Researcher: The target is a DUF2267 domain-containing protein, and its site is a surface of helices and neighbouring loops. The binder is a 69-residue minibinder.

Target sequence: MSATTVPSVTTVSPATRALTPPSPTTLIPAPPHHPRPHGDDDAWTELVEAVRESGQYTTRSEAERVTRIVLSALGGHVIGDERVDLARALPEEAARVVAGQIPVTRRLTAAEFVESVAARIEGATPATARWDVSSVLSVLPRLIGDDLVTRILTQLPAGYALLFGRADLSPAS

Starting binder: SNEEEMEDLFIRFLRRFLREHPDFSEDRLYDVIRQMAEFFEGDEWRILDSILSNREILRELIEELRREQ

Co-folded model of the target and the binder:
């Protein structure tokens, strides 16, 4: 259980401890009662936490749901070598979400992409969905690298750069 | 109340952008803001457009948000 500076409903997650009664001996760390995924589970957790911070979501559960919805939508829009490279660069859980999508026949504009995400979120408006989309996509450059993001943006209609947290960095004064 | 929600969300977008791009050219910032506004279509865009049409207020907002960095 955690309570921080943000008022929230205290929600107890399912137990993460062994099911057996506690032993009186606590000098040796007990192994987890179930093997926990290694490495990649931590990377997924870090991705979701980065999204939570970026989107200012109150709970990890909300950030995770948004992350899955947005990555699912992105997975339909990236093809070819960039799709493979994206899946390889992501945490395994995120890669499965992306790789499980059937590529769309027509690339949506950035506005249409945001609207497609809004349709998957109860109560969303285009603006709140845009916030959700950018909260996920803008985390990706530090996970998958700027070069791959640039290659992905090249496949997409104009307007996606800001969703990925990129300003159009054309030469400017 | 819709107007207040849209203004708050726009300010959140802009604040996050400026945090992520602390050295971004102010001359180009209007183009970025315009792109952000395109996601607020229909009646929502009209509300946001009234905020954006006052360049002096918008400039002061941008300066305030930069000080927060």
């Amino acid at each position: 259980m955690s309570a921080t500076t943000v008022p929230s409903v205290t929600t107890v997650s399912p137990a993460t401890r062994a099911l057996t009664p506690p032993s009186p001996t606590t000098l040796i760390p007990a192994p987890p009662h179930h093997p926990r995924p290694h490495g990649d589970d931590d990377a997924w957790t870090e991705l979701v936490e980065a999204v939570r911070e970026s989107g200012q979501y109150t709970t990890r559960s909300e950030a995770e749901r948004v992350t899955r919805i947005v990555l699912s939508a992105l997975g339909g829009h990236v093809i070819g070598d960039e799709r493979v490279d994206l899946a390889r660069a992501l945490p395994e859980e995120a890669a499965r979400v992306v790789a499980g999508q059937i590529p769309v026949t027509r690339r949506l504009t950035a506005a249409e992409f945001v609207e497609s995400v809004a349709a998957r979120i109860e109560g969303a408006t285009p603006a709140t969905a845009r916030w959700d989309v950018s909260s996920v996509l803008s985390v990706l450059p530090r996970l998958i690298g700027d070069d791959l993001v640039t290659r992905i943006l090249t496949q997409l209609p104009a307007g996606y750069a800001l969703l990925f947290g990129r300003a159009d960095l054309s030469p400017a004064s | 109340s819709n107007e207040e929600e849209m203004e708050d969300l726009f300010i959140r977008f802009l604040r996050r952008f400026l945090r992520e791009h602390p050295d971004f050219s102010e001359d180009r910032l209007y183009d970025v803001i315009r792109q952000m506004a395109e996601f607020f279509e229909g009646d929502e865009w009209r509300i946001l457009d009234s905020i954006l049409s006052n360049r002096e207020i918008l400039r002061e907002l941008i300066e305030e948000l930069r000080r927060e960095q």

Modeller: The binder's first helix lies against target W131, while its second reaches target A110, R130 and L162. Every structure and binding effect here is computed, not measured. Each variant is compared with the reference, the best design so far.

Researcher: What happens to affinity when F40->V is introduced into the binder?

Modeller: Predicted affinity holds steady. In this pose the loop residue F40 has no lasting target contact, and valine only grazes target R130. Binder R12 gains a hydrogen bond to target Q56 and F17 meets target G165, while F39 loses target L163. The starting design remains the reference.

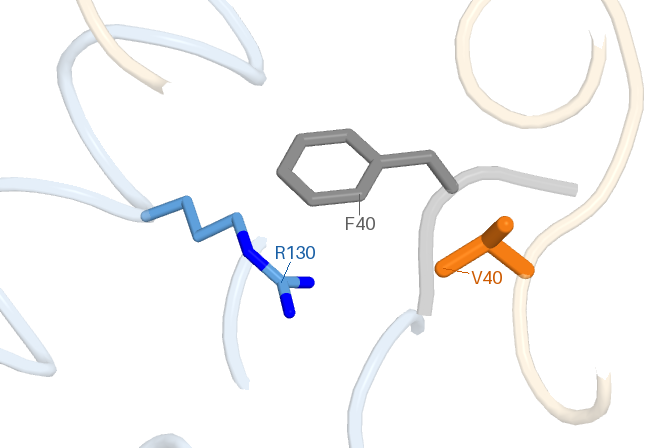
F40->V near target R130, with the old binder laid onto the new pose, the old side chain gray, the new one orange and target residues blue. Dashes in these pictures mark polar contacts in a single prediction; the description keeps to bonds found in a majority of the models.

Researcher: Does L9->V favour binding or disfavour it?

Modeller: Neither, the prediction suggests. L9, in the first helix, rests against target A127, T128 and W131, while the shorter valine reaches only A127. The extra reach seems dispensable, but the mutation gains nothing and is not kept.

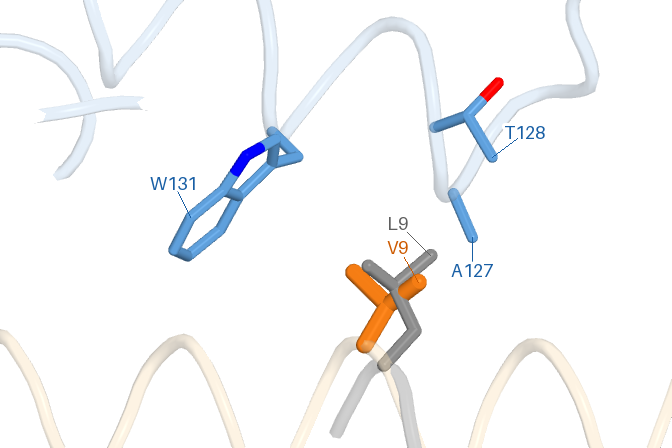
L9->V beside target A127, T128 and W131.

Researcher: What is the expected outcome of F13->K?

Modeller: Likely much impaired relative to the reference. F13, also in the first helix, only brushes target W131, yet with lysine there is no reliable pose. A charge may be unwelcome in this greasy spot, or the ring may support the binder's own fold.

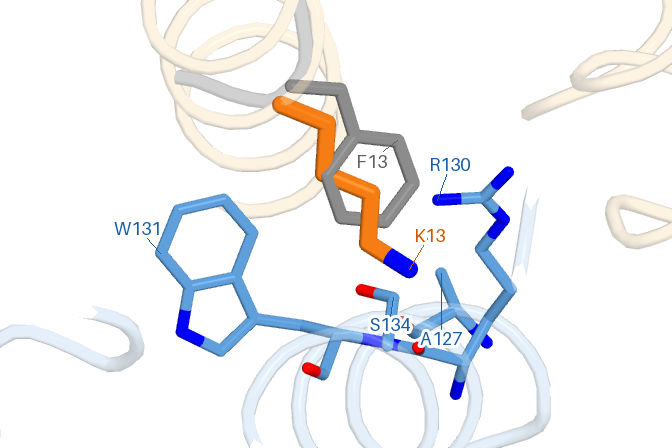
F13->K laid onto the earlier pose, near target A127, R130, W131 and S134.

Researcher: Does R16->L give the target a stronger partner?

Modeller: No, a far weaker one is predicted. From the first helix, R16 hydrogen-bonds to target S54, including its backbone, and to S134 and S135, while lying against W131. Leucine has no hydrogen-bond donors on its side chain, which probably explains why no convincing complex emerges.

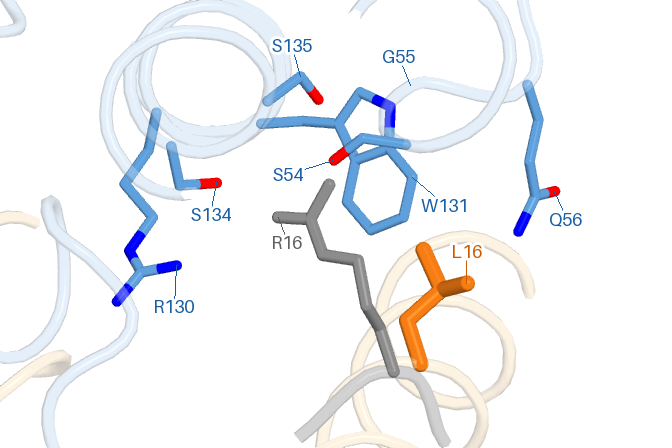
R16->L laid onto the earlier pose, among target S54, W131, S134 and S135.

Researcher: What happens to affinity with F13->A?

Modeller: Predicted affinity falls sharply, again without a dependable pose. Alanine carries no charge, so charge alone cannot explain both results at this position. The shared loss of the large ring beside target W131 is a likelier cause.

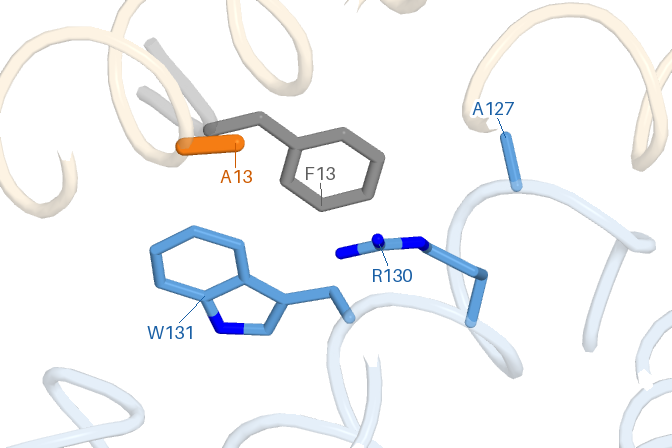
F13->A laid onto the earlier pose, near target A127, R130 and W131.

Researcher: Does F17->D favour binding or disfavour it?

Modeller: It strongly disfavours it in the prediction. F17, in the first helix, covers target A167 in a loop, and the aspartate variant finds no trustworthy placement. A small charged group is presumably a poor substitute for a broad nonpolar face.

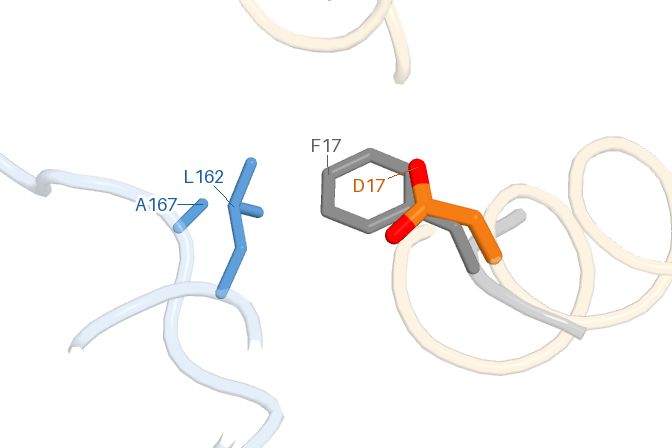
F17->D laid onto the earlier pose, near target L162 and A167.

Researcher: What should we expect of F13->V?

Modeller: Binding is likely much impaired, and the pose is again uncertain. Valine is hydrophobic, so that property alone appears insufficient. Lysine, alanine and valine together suggest a need for aromatic bulk, which the light contact with target W131 would hardly reveal.

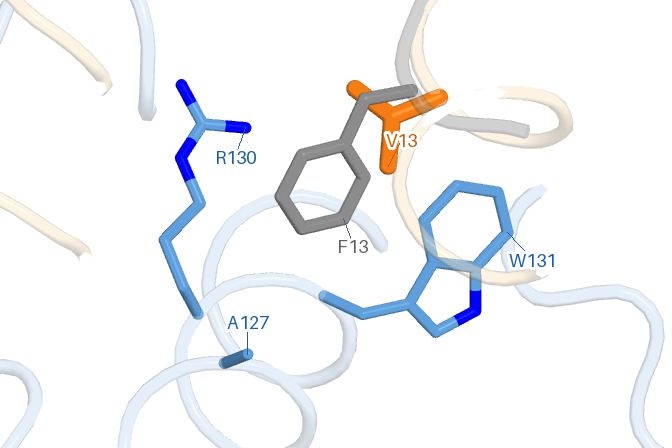
F13->V laid onto the earlier pose, near target A127, R130 and W131.

Researcher: Would S25->H make a stronger partner?

Modeller: No, a weaker one is expected. Neither serine nor histidine keeps a target contact from this binder loop. The pose moves and binder R12 gains a hydrogen bond to target Q56, but the contacts don't explain the decline. The starting design is still the reference.

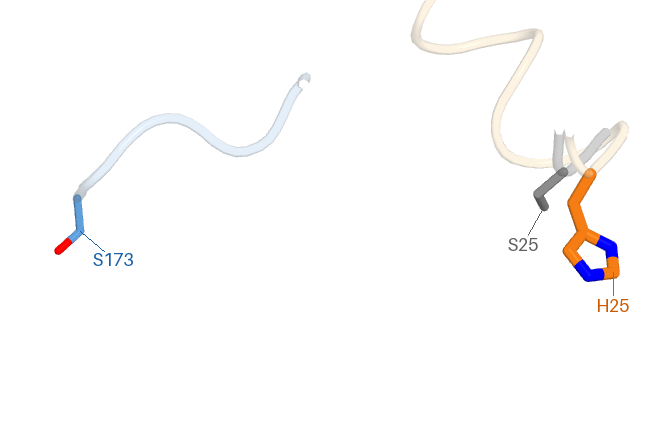
S25->H with target S173.

Researcher: How does affinity respond to M6->A?

Modeller: Predicted affinity rises. M6, early in the first helix, only skims target A127, and alanine loses even that. The binder resettles, with R12 hydrogen-bonding to target Q56, and F39 meeting target P126 and forming a backbone-to-backbone hydrogen bond with target A127. In exchange, F39 leaves target A110 and L163, and R16 lies less closely against target S134. Trimming the long side chain may allow a better seating. This variant becomes the reference.

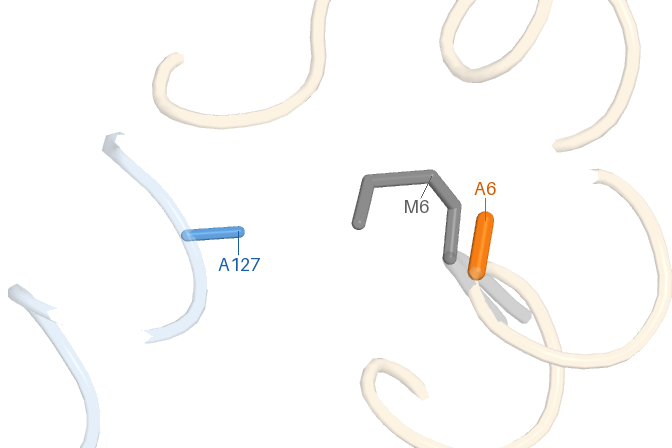
M6->A beside target A127.

Researcher: Does H21->N favour binding or disfavour it?

Modeller: It is predicted to disfavour it. H21, in the loop after the first helix, hydrogen-bonds to the backbone of target G165 and leans on target A167. Asparagine keeps the bond but loses A167, and binder F13 and F39 lose target R130 and P126, respectively. The ring seems to offer more than a hydrogen bond, and histidine stays.

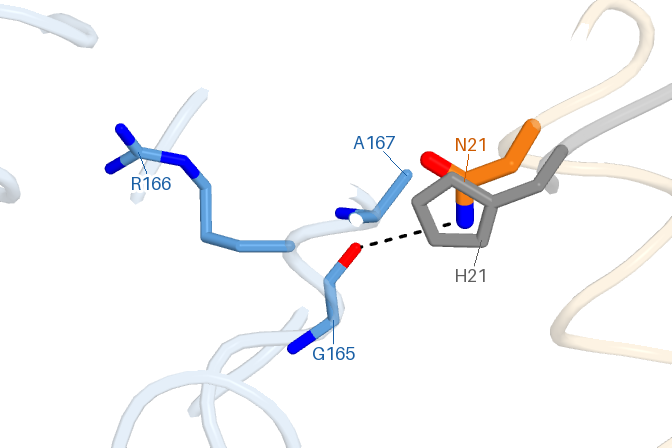
H21->N beside target G165, R166 and A167.

Researcher: What is the expected outcome of R16->Q?

Modeller: Likely much impaired, with no credible pose. Glutamine can hydrogen-bond, and it removes a positive charge that lies near target R130 in this reference, yet it fares like leucine. Target S54, S134 and S135 appear to need arginine's reach and its broad, donor-rich tip.

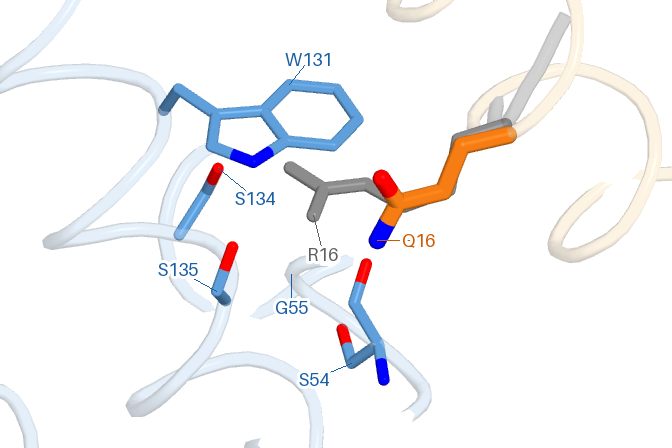
R16->Q laid onto the earlier pose, among target S54, G55, W131, S134 and S135.

Researcher: Could you check whether Y30->F gives the target a stronger partner?

Modeller: Yes, a much stronger one is predicted. Position 30, in the second helix, has no stable target contact with either ring, so removing the hydroxyl presumably acts indirectly, perhaps through the binder's own packing.

The pose changes. Binder E5 hydrogen-bonds to target T125, R16 nestles against target S54 and away from the like charge of target R130, and F17 reaches target G165. Binder R12 loses a bond to the backbone of target G55, and F13 loses target R130. The reference now carries M6->A/Y30->F.

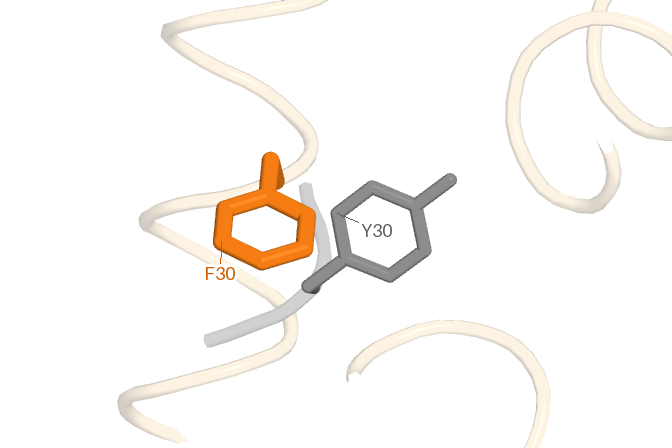
Y30->F, with no target residue close enough to be drawn.

Researcher: What does F40->Y do to affinity?

Modeller: Predicted affinity falls. Unlike in the starting design, F40 now sits among target A110, A111, R130, L162 and L163. Tyrosine adds a hydrogen bond to the backbone of target G159 but gives up A111 and L162, while binder M36 loses target R130. Accommodating a hydroxyl in this largely nonpolar patch seems to cost more than the bond returns.

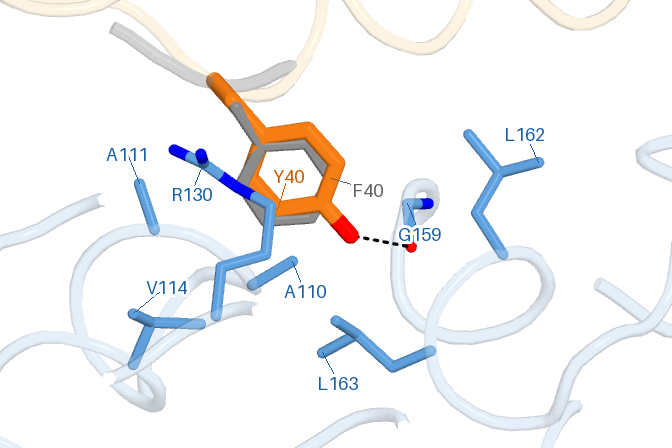
F40->Y among target A110, A111, R130, G159, L162 and L163.

Researcher: Does M36->D favour binding or disfavour it?

Modeller: It heavily disfavours predicted binding. M36, in the second helix, lies along target R130. Aspartate might seem a natural partner for arginine, but it ends up against target G159 in an altered pose. Binder F13 and V32 pick up target L162, and V32 also L169, while F40 loses target L163. The position probably suits a long nonpolar chain better than a short acid.

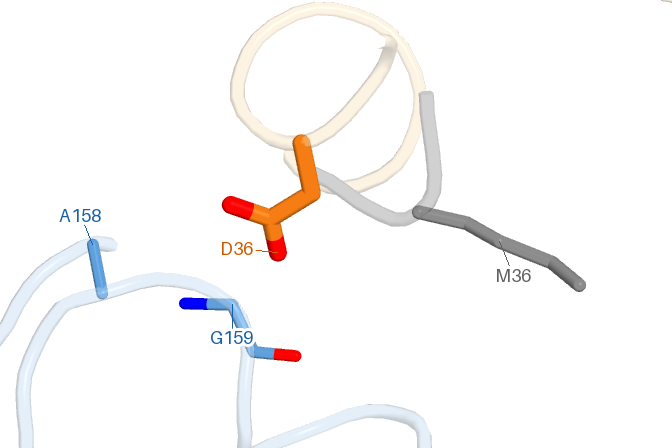
M36->D near target A158 and G159, with the old binder laid onto the new pose.

Researcher: What should we expect of H21->N on the current reference?

Modeller: Likely much impaired. Both side chains again bond to the backbone of target G165. The losses lie elsewhere: binder E20's salt bridge with target R142, M36's contact with target R130, and F40's with target L162. In both backgrounds, histidine may help hold the wider interface in position.

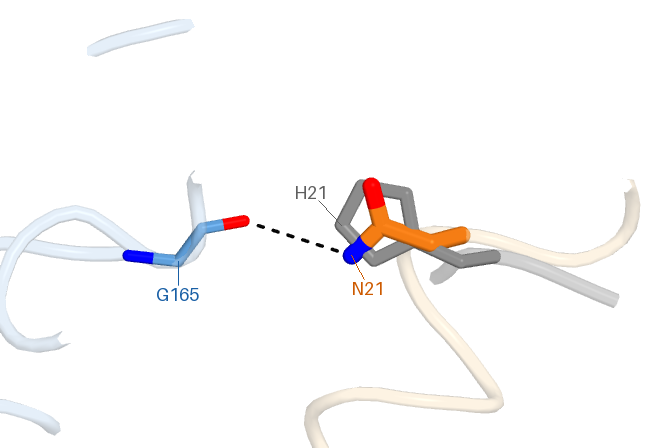
H21->N beside target G165.

Researcher: Does E41->K make a stronger partner?

Modeller: No, the prediction is an equivalent one. Neither glutamate nor lysine engages the target from this loop position, which may be why reversing the charge matters so little. The reference is unchanged.

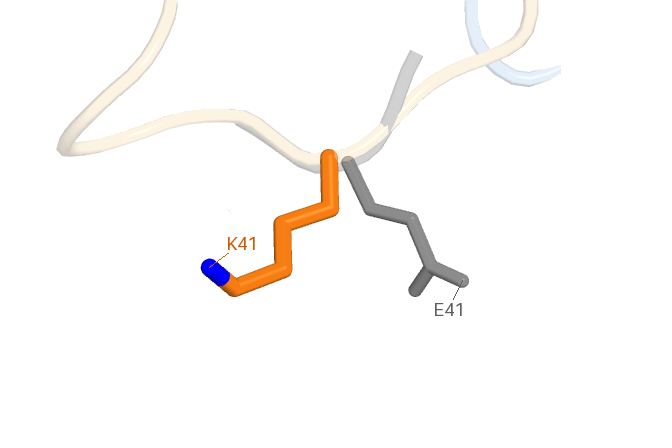
E41->K, with the old binder laid onto the new pose and no target residue close enough to be drawn.

Researcher: What happens to affinity with F17->V?

Modeller: Predicted affinity drops steeply. F17 now spans target G165, R166 and A167, and valine holds none of them. As the binder shifts, F39 gains target R130, but M36 loses it, R16 lies less closely against target S54, and E20's salt bridge with target R142 breaks. Taken with aspartate, this suggests the position needs size as well as nonpolar character.

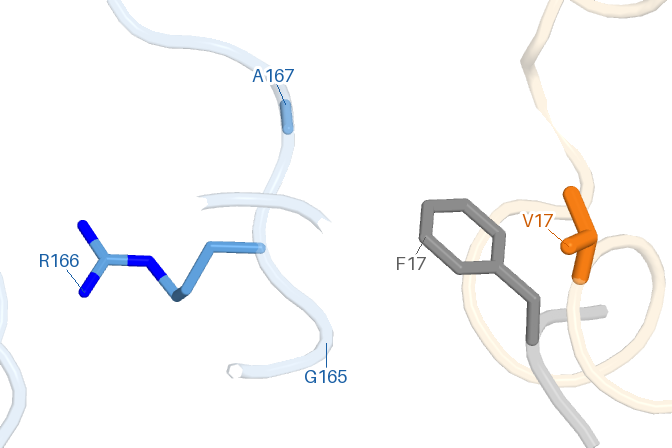
F17->V beside target G165, R166 and A167.

Researcher: Which design is best overall?

Modeller: The M6->A/Y30->F variant, predicted to bind far better than the start, with a confidently modelled interface.

Final binder: SNEEEAEDLFIRFLRRFLREHPDFSEDRLFDVIRQMAEFFEGDEWRILDSILSNREILRELIEELRREQ

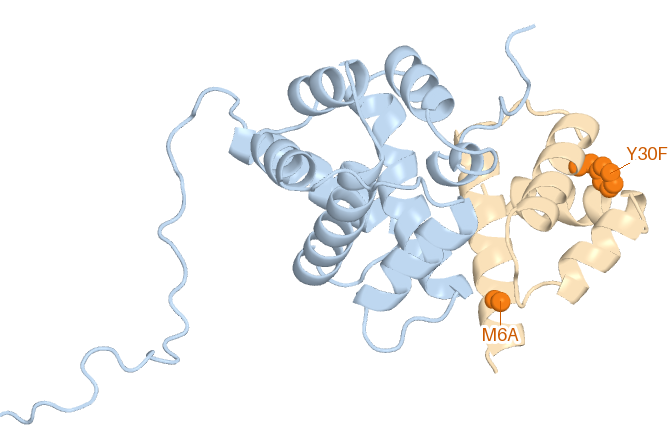
The final complex, with the target pale blue, the binder pale orange and the side chains of M6->A/Y30->F as orange spheres.

Researcher: What does this target want from a binder?

Modeller: The predictions favour arginine at binder position 16, bonding to target S54, S134 and S135, with phenylalanine at 13 beside target W131 and at 17 against the target loop from G165 to A167. They favour histidine at 21 for the backbone of target G165, methionine at 36 along target R130, and phenylalanine at 40 in the nonpolar patch around target A110 and L163. Salt bridges from binder E20 to target R142 and binder E44 to target R130 complement these, though no mutation probes them directly.

Away from direct contact, alanine at binder position 6 and phenylalanine at 30 are favoured, apparently for how they seat the binder, while valine at 9 and lysine at 41 are tolerated. The predictions advise against shrinking the rings at 13 and 17, replacing R16 or H21, and placing histidine at 25, an acid at 36 or a hydroxyl on the ring at 40.